# Reading an Interface: A Small Binder on a Lysine-Rich Hydrolase Surface

The target is a HAD family hydrolase from Archaea, and the sequence shown may be one domain of it. The binder is a 65-residue miniprotein.

The site poses a mixed chemical problem. Two target helices present lysines (Lys97, Lys101, Lys139, Lys143) interspersed with greasy residues such as Met104, Val136 and Ile140. Beside them runs a strand, Arg116 to Phe119, whose backbone can pair with a strand from a partner. The target's N-terminal strand adds Lys2 and Lys4. A binder therefore has to satisfy positive charge, cover hydrophobic surface and pair with backbone, all at once.

Target sequence: MKQKIPTVKKPTRRSAAVVDFDNTLFFTDECTIMASKSIYGRRMPVEEIRSLPKPEKHRIYRLGFEKYHSKSRPNTFIIRKLKKSDAELILLTARTKEDSKTIMSLIASSGLEFDRLIFRPKKYLFGHDEEWKLGVLSKISKKYDDIEFYEDKIENIMHAKSGLPDQKIKYFRVSGASINRV

Starting binder sequence: MDFKEYPINDDLALYVFPSGRYVLVYFDDGDDQLGDVRVDEDGNLSVYSDDDDEDFLRLLKTVPL

Predicted structure:
């Protein structure tokens, strides 16, 4: 049902900061490593976990948040930067809806207040993160005048930048305390 | 953490905190546009489709507070 909305003045300029969760907003590798110990009997290096088939990785990541989310540590450098920003905060994560309450709790502990949380949909569960995130970022670009995109994986950044060459989007790679414009 | 979850449809929920702050939560990328929230004269939260018609928004659900 379409309705006319009463005339409410929008801000003249809308800005968004689109932020990834894992290894961007929070360092989550220890959760994943502890889950690998629980499932496979040993602490697997992160690089080994990342090379596993997607269903096995998904199982490890899900258990990591389910049981070990308290081992996550905030990235205070990006959190401090985002607290100074006037932009609307949008979480864009490859985590699925089953992790949403855990992620909300971790974000609350950081003191940040997000306006939108966007989780990986079921139909993309074992698909390509970079392609799905590009599609979401394209939708965001239609709604906001200025956009910052924060990611730890250079592949996601370069894919998005190639697919959305619009100059209203600024791309930042987050690597620990380092936040560099790409 | 104390919030109420209000399912809007299969793809979208509104989380409302005791302070009155709210967050749109997406579990599917849905349509081509993001949703939006308006507070009506009675203080209720109405969630609209941020749809292809910029002059008109489609009401999805009203959440009484």

The starting binder is rich in aspartate. Its third strand pairs with the target's 115–119 stretch through Leu24 and Tyr26, while Tyr15 and Phe17 on its second strand rest against target Met104. Several of its acids face target lysines.

Both the structures and the rankings come from a prediction model's view of the interface; nothing here is a laboratory result. Each mutant is compared with the incumbent, the best design so far.

## 1. Proline in place of Tyr26

This substitution ranks far lower than the incumbent, which stays. Tyr26 sits mid-strand, hydrogen-bonding to target Arg116, packing on Arg116 and Ile118, and pairing backbone to backbone with Leu117 and Phe119. Pro26 keeps only the Ile118 contact. A likely reason is that proline has no backbone N–H to offer, which suits a pairing strand badly. A new salt bridge from binder Glu5 to target Lys97 does not make up the loss.

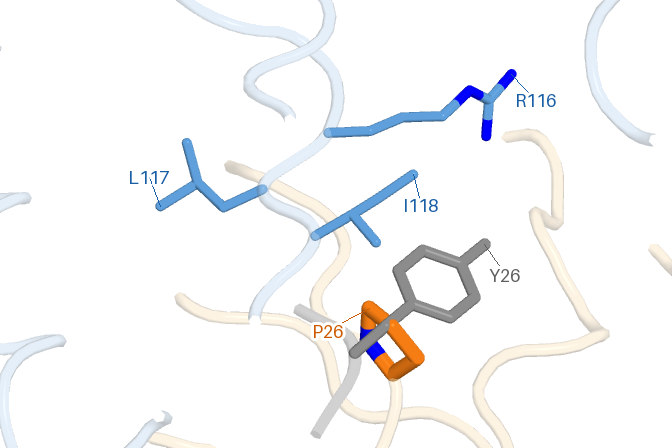
Proline (orange) in place of Tyr26 (gray), with target residues Arg116, Leu117 and Ile118 in blue. In every panel, a dashed line is a polar contact in that particular model; the text follows the consensus of the predictions, so the two can differ.

## 2. Valine in place of Tyr15

The mutant ranks about level with the incumbent, which is retained. On the second strand, Tyr15 packs against target Met104, and the smaller Val15 still does. Neighboring Phe17 loses its own contact with Met104, while Phe27 gains one with Ser100. One inference is that either side chain gives this sulfur-containing, hydrophobic residue adequate cover.

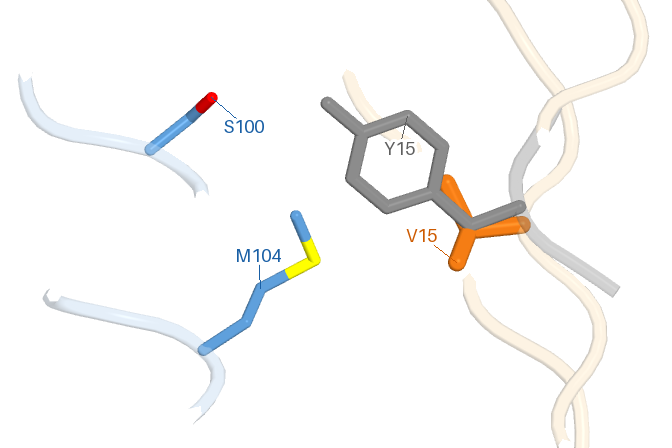
Valine in place of Tyr15, near target residues Ser100 and Met104.

## 3. Glutamate in place of Asp52

Predicted binding is essentially unchanged, and the incumbent remains. Asp52, in a loop, forms a salt bridge with target Lys2. Glu52 carries the same charge on a longer side chain, yet holds no lasting contact with the target. Elsewhere, Tyr15 picks up a hydrogen bond to Ser100. The Lys2 salt bridge is probably worth little to the ranking.

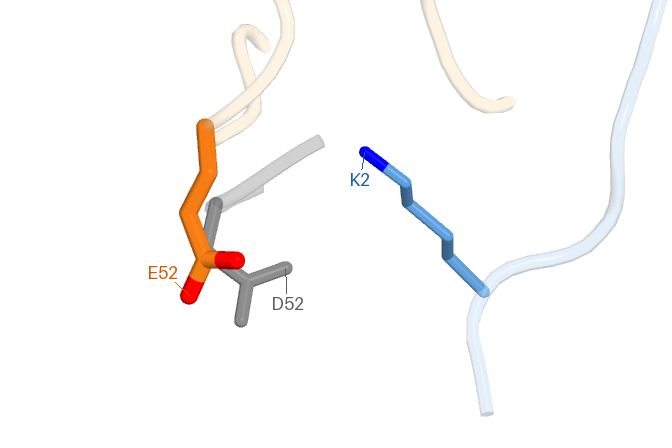
Glutamate in place of Asp52, near target residue Lys2.

## 4. Aspartate in place of Tyr26

This mutant ranks lower, so Tyr26 stays. Unlike proline, Asp26 preserves the backbone pairing with target Leu117 and Phe119, and it still touches Ile118. What disappears is the tyrosine's hydrogen bond to Arg116 and its packing there. An acid might be expected to welcome an arginine, but no salt bridge appears. The loss of a large aromatic surface plausibly accounts for the weaker prediction.

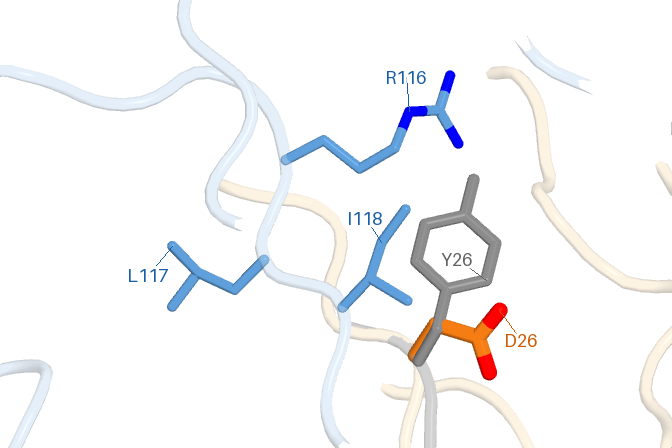
Aspartate in place of Tyr26, with target residues Arg116, Leu117 and Ile118.

## 5. Valine in place of Leu59

The ranking barely moves, and the incumbent is kept. Leu59 lies on the binder's last strand with no consistent target contact; Val59 packs on target Gln3. Meanwhile Phe17 loses its contact with Met104. Both side chains are hydrophobic and similar in size, which may be why the exchange matters so little.

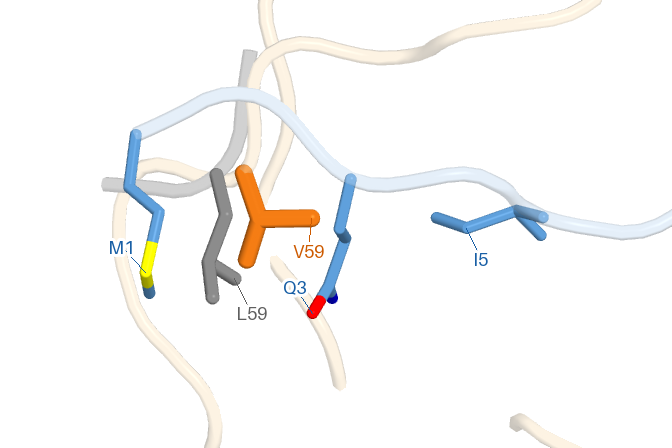
Valine in place of Leu59, near target residues Met1, Gln3 and Ile5.

## 6. Valine in place of Phe17

Predicted binding is weaker, and Phe17 is retained. On the second strand, Phe17 packs on target Met104, whereas the shorter Val17 reaches nothing steadily. Lost hydrophobic cover is the natural inference. It cannot be the whole account, because the mutants at positions 15 and 59 also lose the Phe17–Met104 contact without dropping in rank.

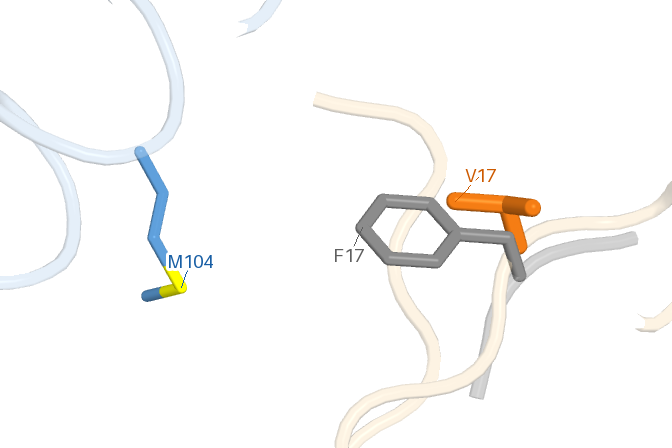
Valine in place of Phe17, near target residue Met104.

## 7. Lysine in place of Asp32

The mutant ranks on a par with the incumbent, which stays. Asp32 is a loop residue without a firm target contact. Lys32 packs on target Lys139 and makes a backbone hydrogen bond to it, but also brings a positive charge close to Lys123. Asp29 gives up its backbone hydrogen bond to Lys139. The new contacts may offset the unfavorable charge.

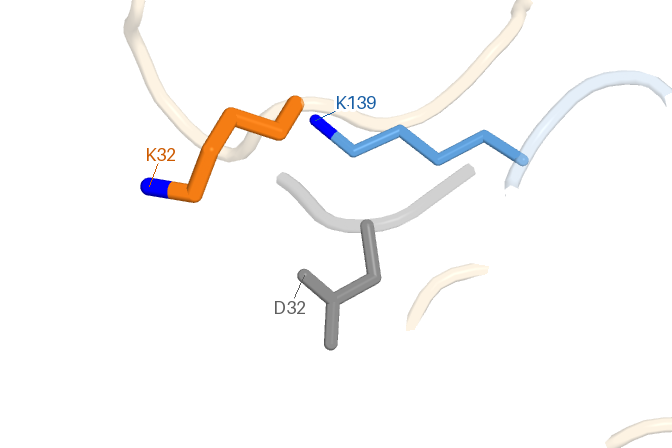
Lysine in place of Asp32, the old binder laid onto the new pose, with target residue Lys139.

## 8. Tryptophan in place of Tyr15

This substitution ranks higher and becomes the new incumbent. Where Tyr15 meets only Met104, Trp15 packs on target Ser100, Lys101, Met104 and Leu117, spanning helix and strand. The wider aromatic surface probably explains the gain. It also fits the valine result: trading one Met104 contact for another changes little, while covering more of the surface helps. Nearby, Asp29 now packs on Pro121 but loses its backbone hydrogen bond to Lys139.

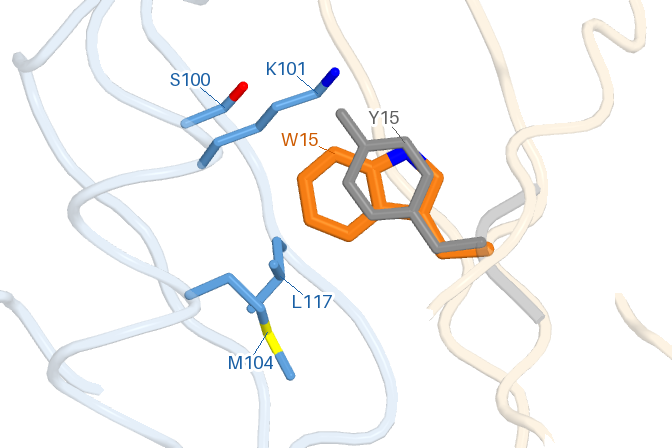
Tryptophan in place of Tyr15, with target residues Ser100, Lys101, Met104 and Leu117.

## 9. Leucine in place of Phe17

With Trp15 now in place, this mutant ranks about the same as the incumbent, and Phe17 stays. Leu17 makes only slight contact with target Met104, where Phe17 packs firmly. Leucine is bulkier than valine, which may help it hold its rank. Since the valine mutant was built beside Tyr15, however, the neighboring tryptophan could also be cushioning the change.

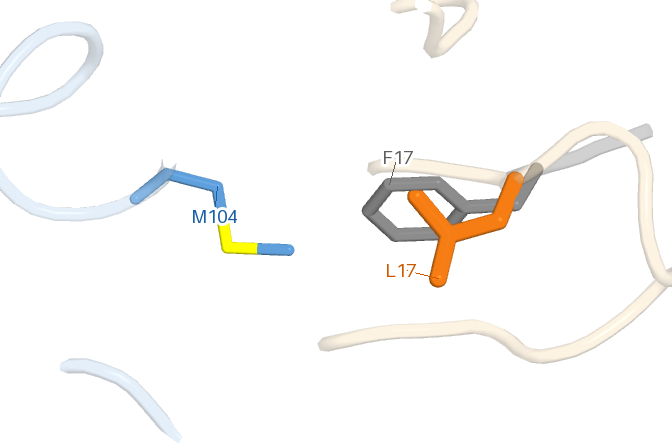
Leucine in place of Phe17, near target residue Met104.

## 10. Alanine in place of Gly35

The mutant ranks higher and is carried forward as the incumbent. Position 35 is in a loop, and its backbone hydrogen bond to target Arg116 is the same before and after. The differences lie elsewhere: Leu34 shifts its backbone hydrogen bond from Arg116 to Lys143, and Asp51 gains a salt bridge with Lys4, while Asp50 no longer packs on Lys143. Alanine is less flexible than glycine, which may steady the loop, but the contacts do not settle the matter.

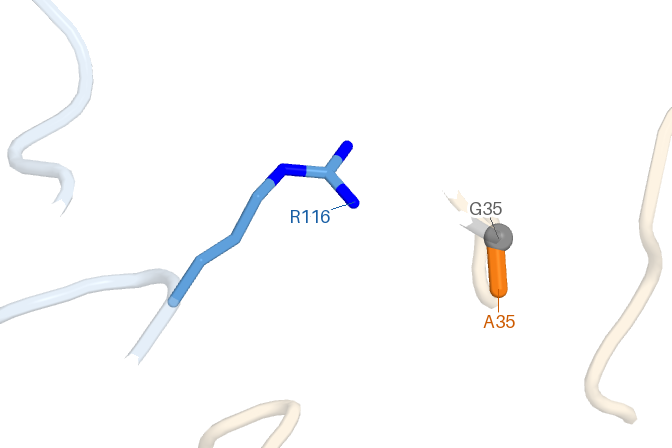
Alanine in place of Gly35, near target residue Arg116.

## 11. Methionine in place of Leu57

Little changes in the ranking, and the incumbent holds. Leu57, on the last strand, packs on target Ile5 and pairs with its backbone. Met57 keeps the packing but not the pairing. Asp51 moves its salt bridge from Lys4 to Lys2, and Glu54 loses a backbone hydrogen bond to Thr7. Two hydrophobic side chains of similar size seem interchangeable here.

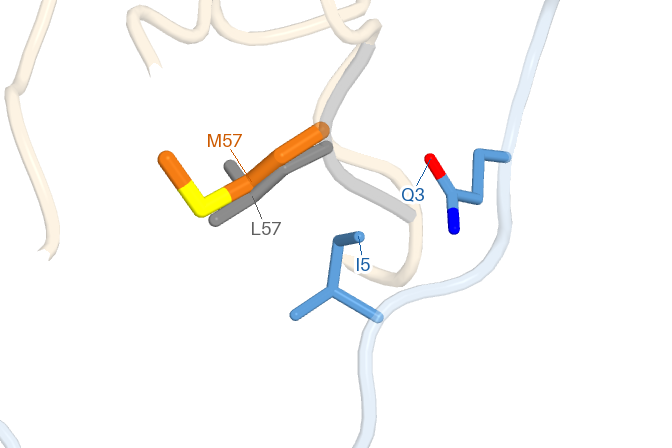
Methionine in place of Leu57, near target residues Gln3 and Ile5.

## 12. Tryptophan in place of Tyr26

This mutant ranks lower, and Tyr26 remains. Trp26 keeps the strand pairing with target Leu117 and Phe119 and the packing on Ile118, but both contacts with Arg116 vanish. Asp51 also loses its salt bridge with Lys4, though Gln33 gains a hydrogen bond to Lys139. Aspartate at this position fails to hold Arg116 too, so the tyrosine's partnership with that residue is a reasonable suspect.

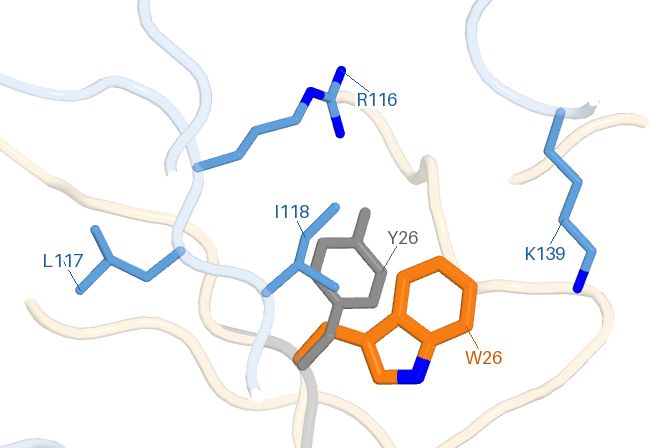
Tryptophan in place of Tyr26, with target residues Arg116, Leu117, Ile118 and Lys139.

## 13. Alanine in place of Glu54

The two designs rank about equally, and the incumbent is kept. Glu54 sits in a loop and meets the target only through a backbone hydrogen bond to Thr7. Ala54 makes the same bond. Removing a side chain that touches nothing on the target would be expected to cost little.

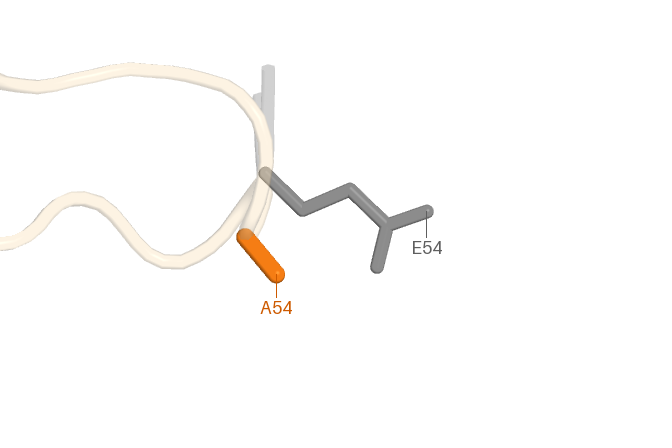
Alanine in place of Glu54, with no target residue close enough to be drawn.

## 14. Leucine in place of Phe56

Predicted binding is much the same, and Phe56 stays. On the last strand, Phe56 packs on target Lys4 and Ile5 and makes a backbone hydrogen bond to Thr7; Leu56 retains only the Lys4 packing. Asp51 loses its contacts with Lys4 as well. So many losses with so little effect suggest that this edge of the interface contributes modestly to the ranking.

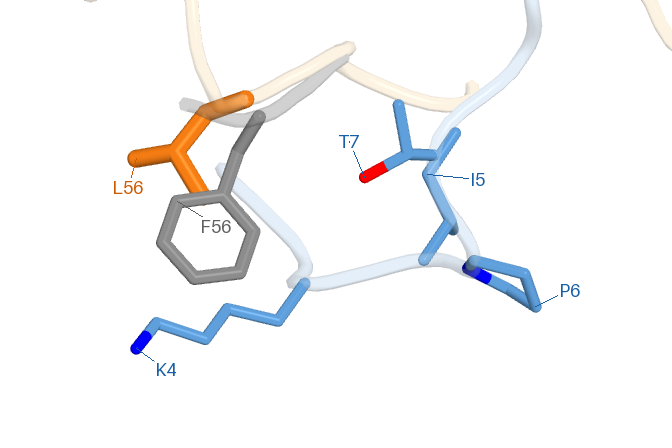
Leucine in place of Phe56, near target residues Lys4, Ile5, Pro6 and Thr7.

## 15. Leucine in place of Asp29

The mutant ranks higher and becomes the incumbent. In its loop, Asp29 forms a salt bridge with target Lys139 and packs on Pro121 and Tyr124. Leu29 gives these up and packs instead on Val136 and the Lys139 side chain. Hydrophobic cover appears to suit this spot better than charge. Other changes may contribute: Asp28 gains a salt bridge with Lys123, and Asp32 a backbone hydrogen bond to Lys139.

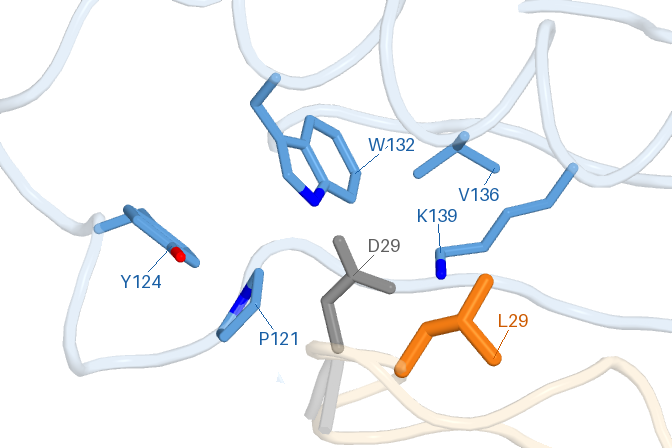
Leucine in place of Asp29, with target residues Pro121, Tyr124, Trp132, Val136 and Lys139.

## 16. Tyrosine in place of Ala35

Here the ranking falls, and Ala35 is retained. The backbone hydrogen bond to target Arg116 survives, but the large new side chain adds no target contact of its own. Around it, Leu24 stops packing on Arg116, and Asp32 loses its backbone hydrogen bond to Lys139. The added bulk probably disturbs the neighboring contacts.

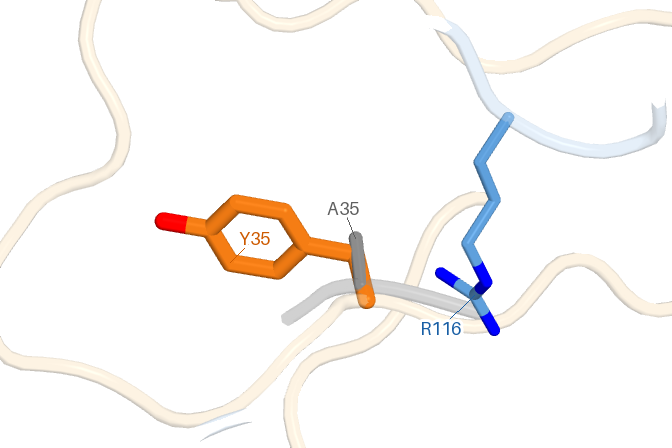
Tyrosine in place of Ala35, near target residue Arg116.

## 17. Lysine in place of Arg58

This substitution leaves the ranking about where it was, and the incumbent stays. Arg58, on the last strand, places its positive charge near target Lys2, an unfavorable pairing. Lys58 only grazes Met1. Because the charge is unchanged, a similar ranking is unsurprising.

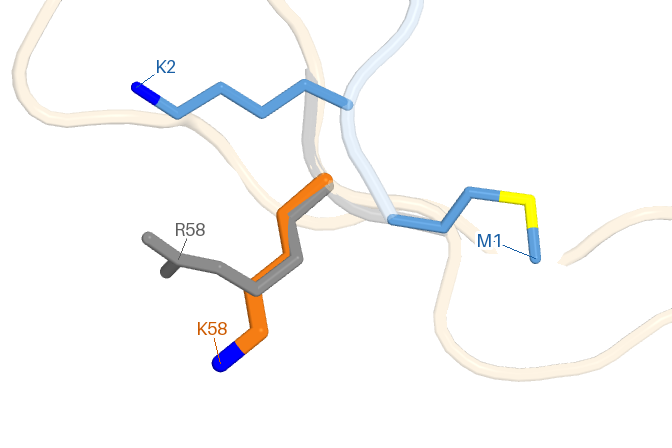
Lysine in place of Arg58, near target residues Met1 and Lys2.

## The best design

The overall best is the incumbent from mutant 15, carrying Trp15, Leu29 and Ala35. It ranks far higher than the starting binder.

Final binder sequence: MDFKEYPINDDLALWVFPSGRYVLVYFDLGDDQLADVRVDEDGNLSVYSDDDDEDFLRLLKTVPL

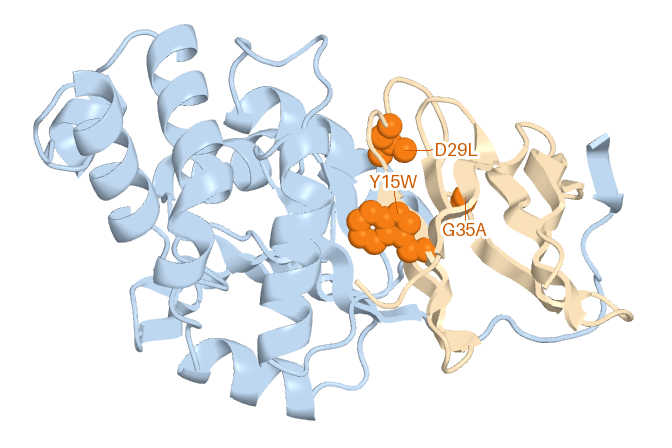
The whole final complex, with the target in pale blue, the binder in pale orange, and the side chains that differ from the start as orange spheres.

## What this target wants from a binder

The predictions favor a strand that pairs with target residues 115–119, with tyrosine at position 26. Proline there is the worst choice tried; aspartate and tryptophan keep the pairing but lose Arg116, and also rank lower.

Beside that strand, they favor broad aromatic cover. Tryptophan at 15 spans Ser100 to Met104 and reaches Leu117, while tyrosine and valine rank alike below it. Position 17 wants a sizeable hydrophobic side chain: phenylalanine serves, leucine holds level next to Trp15, and valine ranks lower next to Tyr15.

At 29, leucine over Val136 and Lys139 is preferred to aspartate, so a nearby lysine does not always call for an acid. Acids still look well placed elsewhere: in the final model, Asp28 meets Lys123, Asp36 and Asp50 meet Lys143, and Asp51 meets Lys2. Those four were never varied, so their value is inferred. Arg21 likewise answers the target's Glu113.

Position 35 favors something small. Alanine ranks above glycine, and tyrosine ranks below alanine, though the contacts explain the first result poorly.

The conservative changes tried at 57, 58 and 59 matter little, as do leucine at 56, alanine at 54, glutamate at 52 and lysine at 32. What to avoid is a break in the central strand, lost hydrophobic cover near Met104, and bulk at 35 that gains no contact.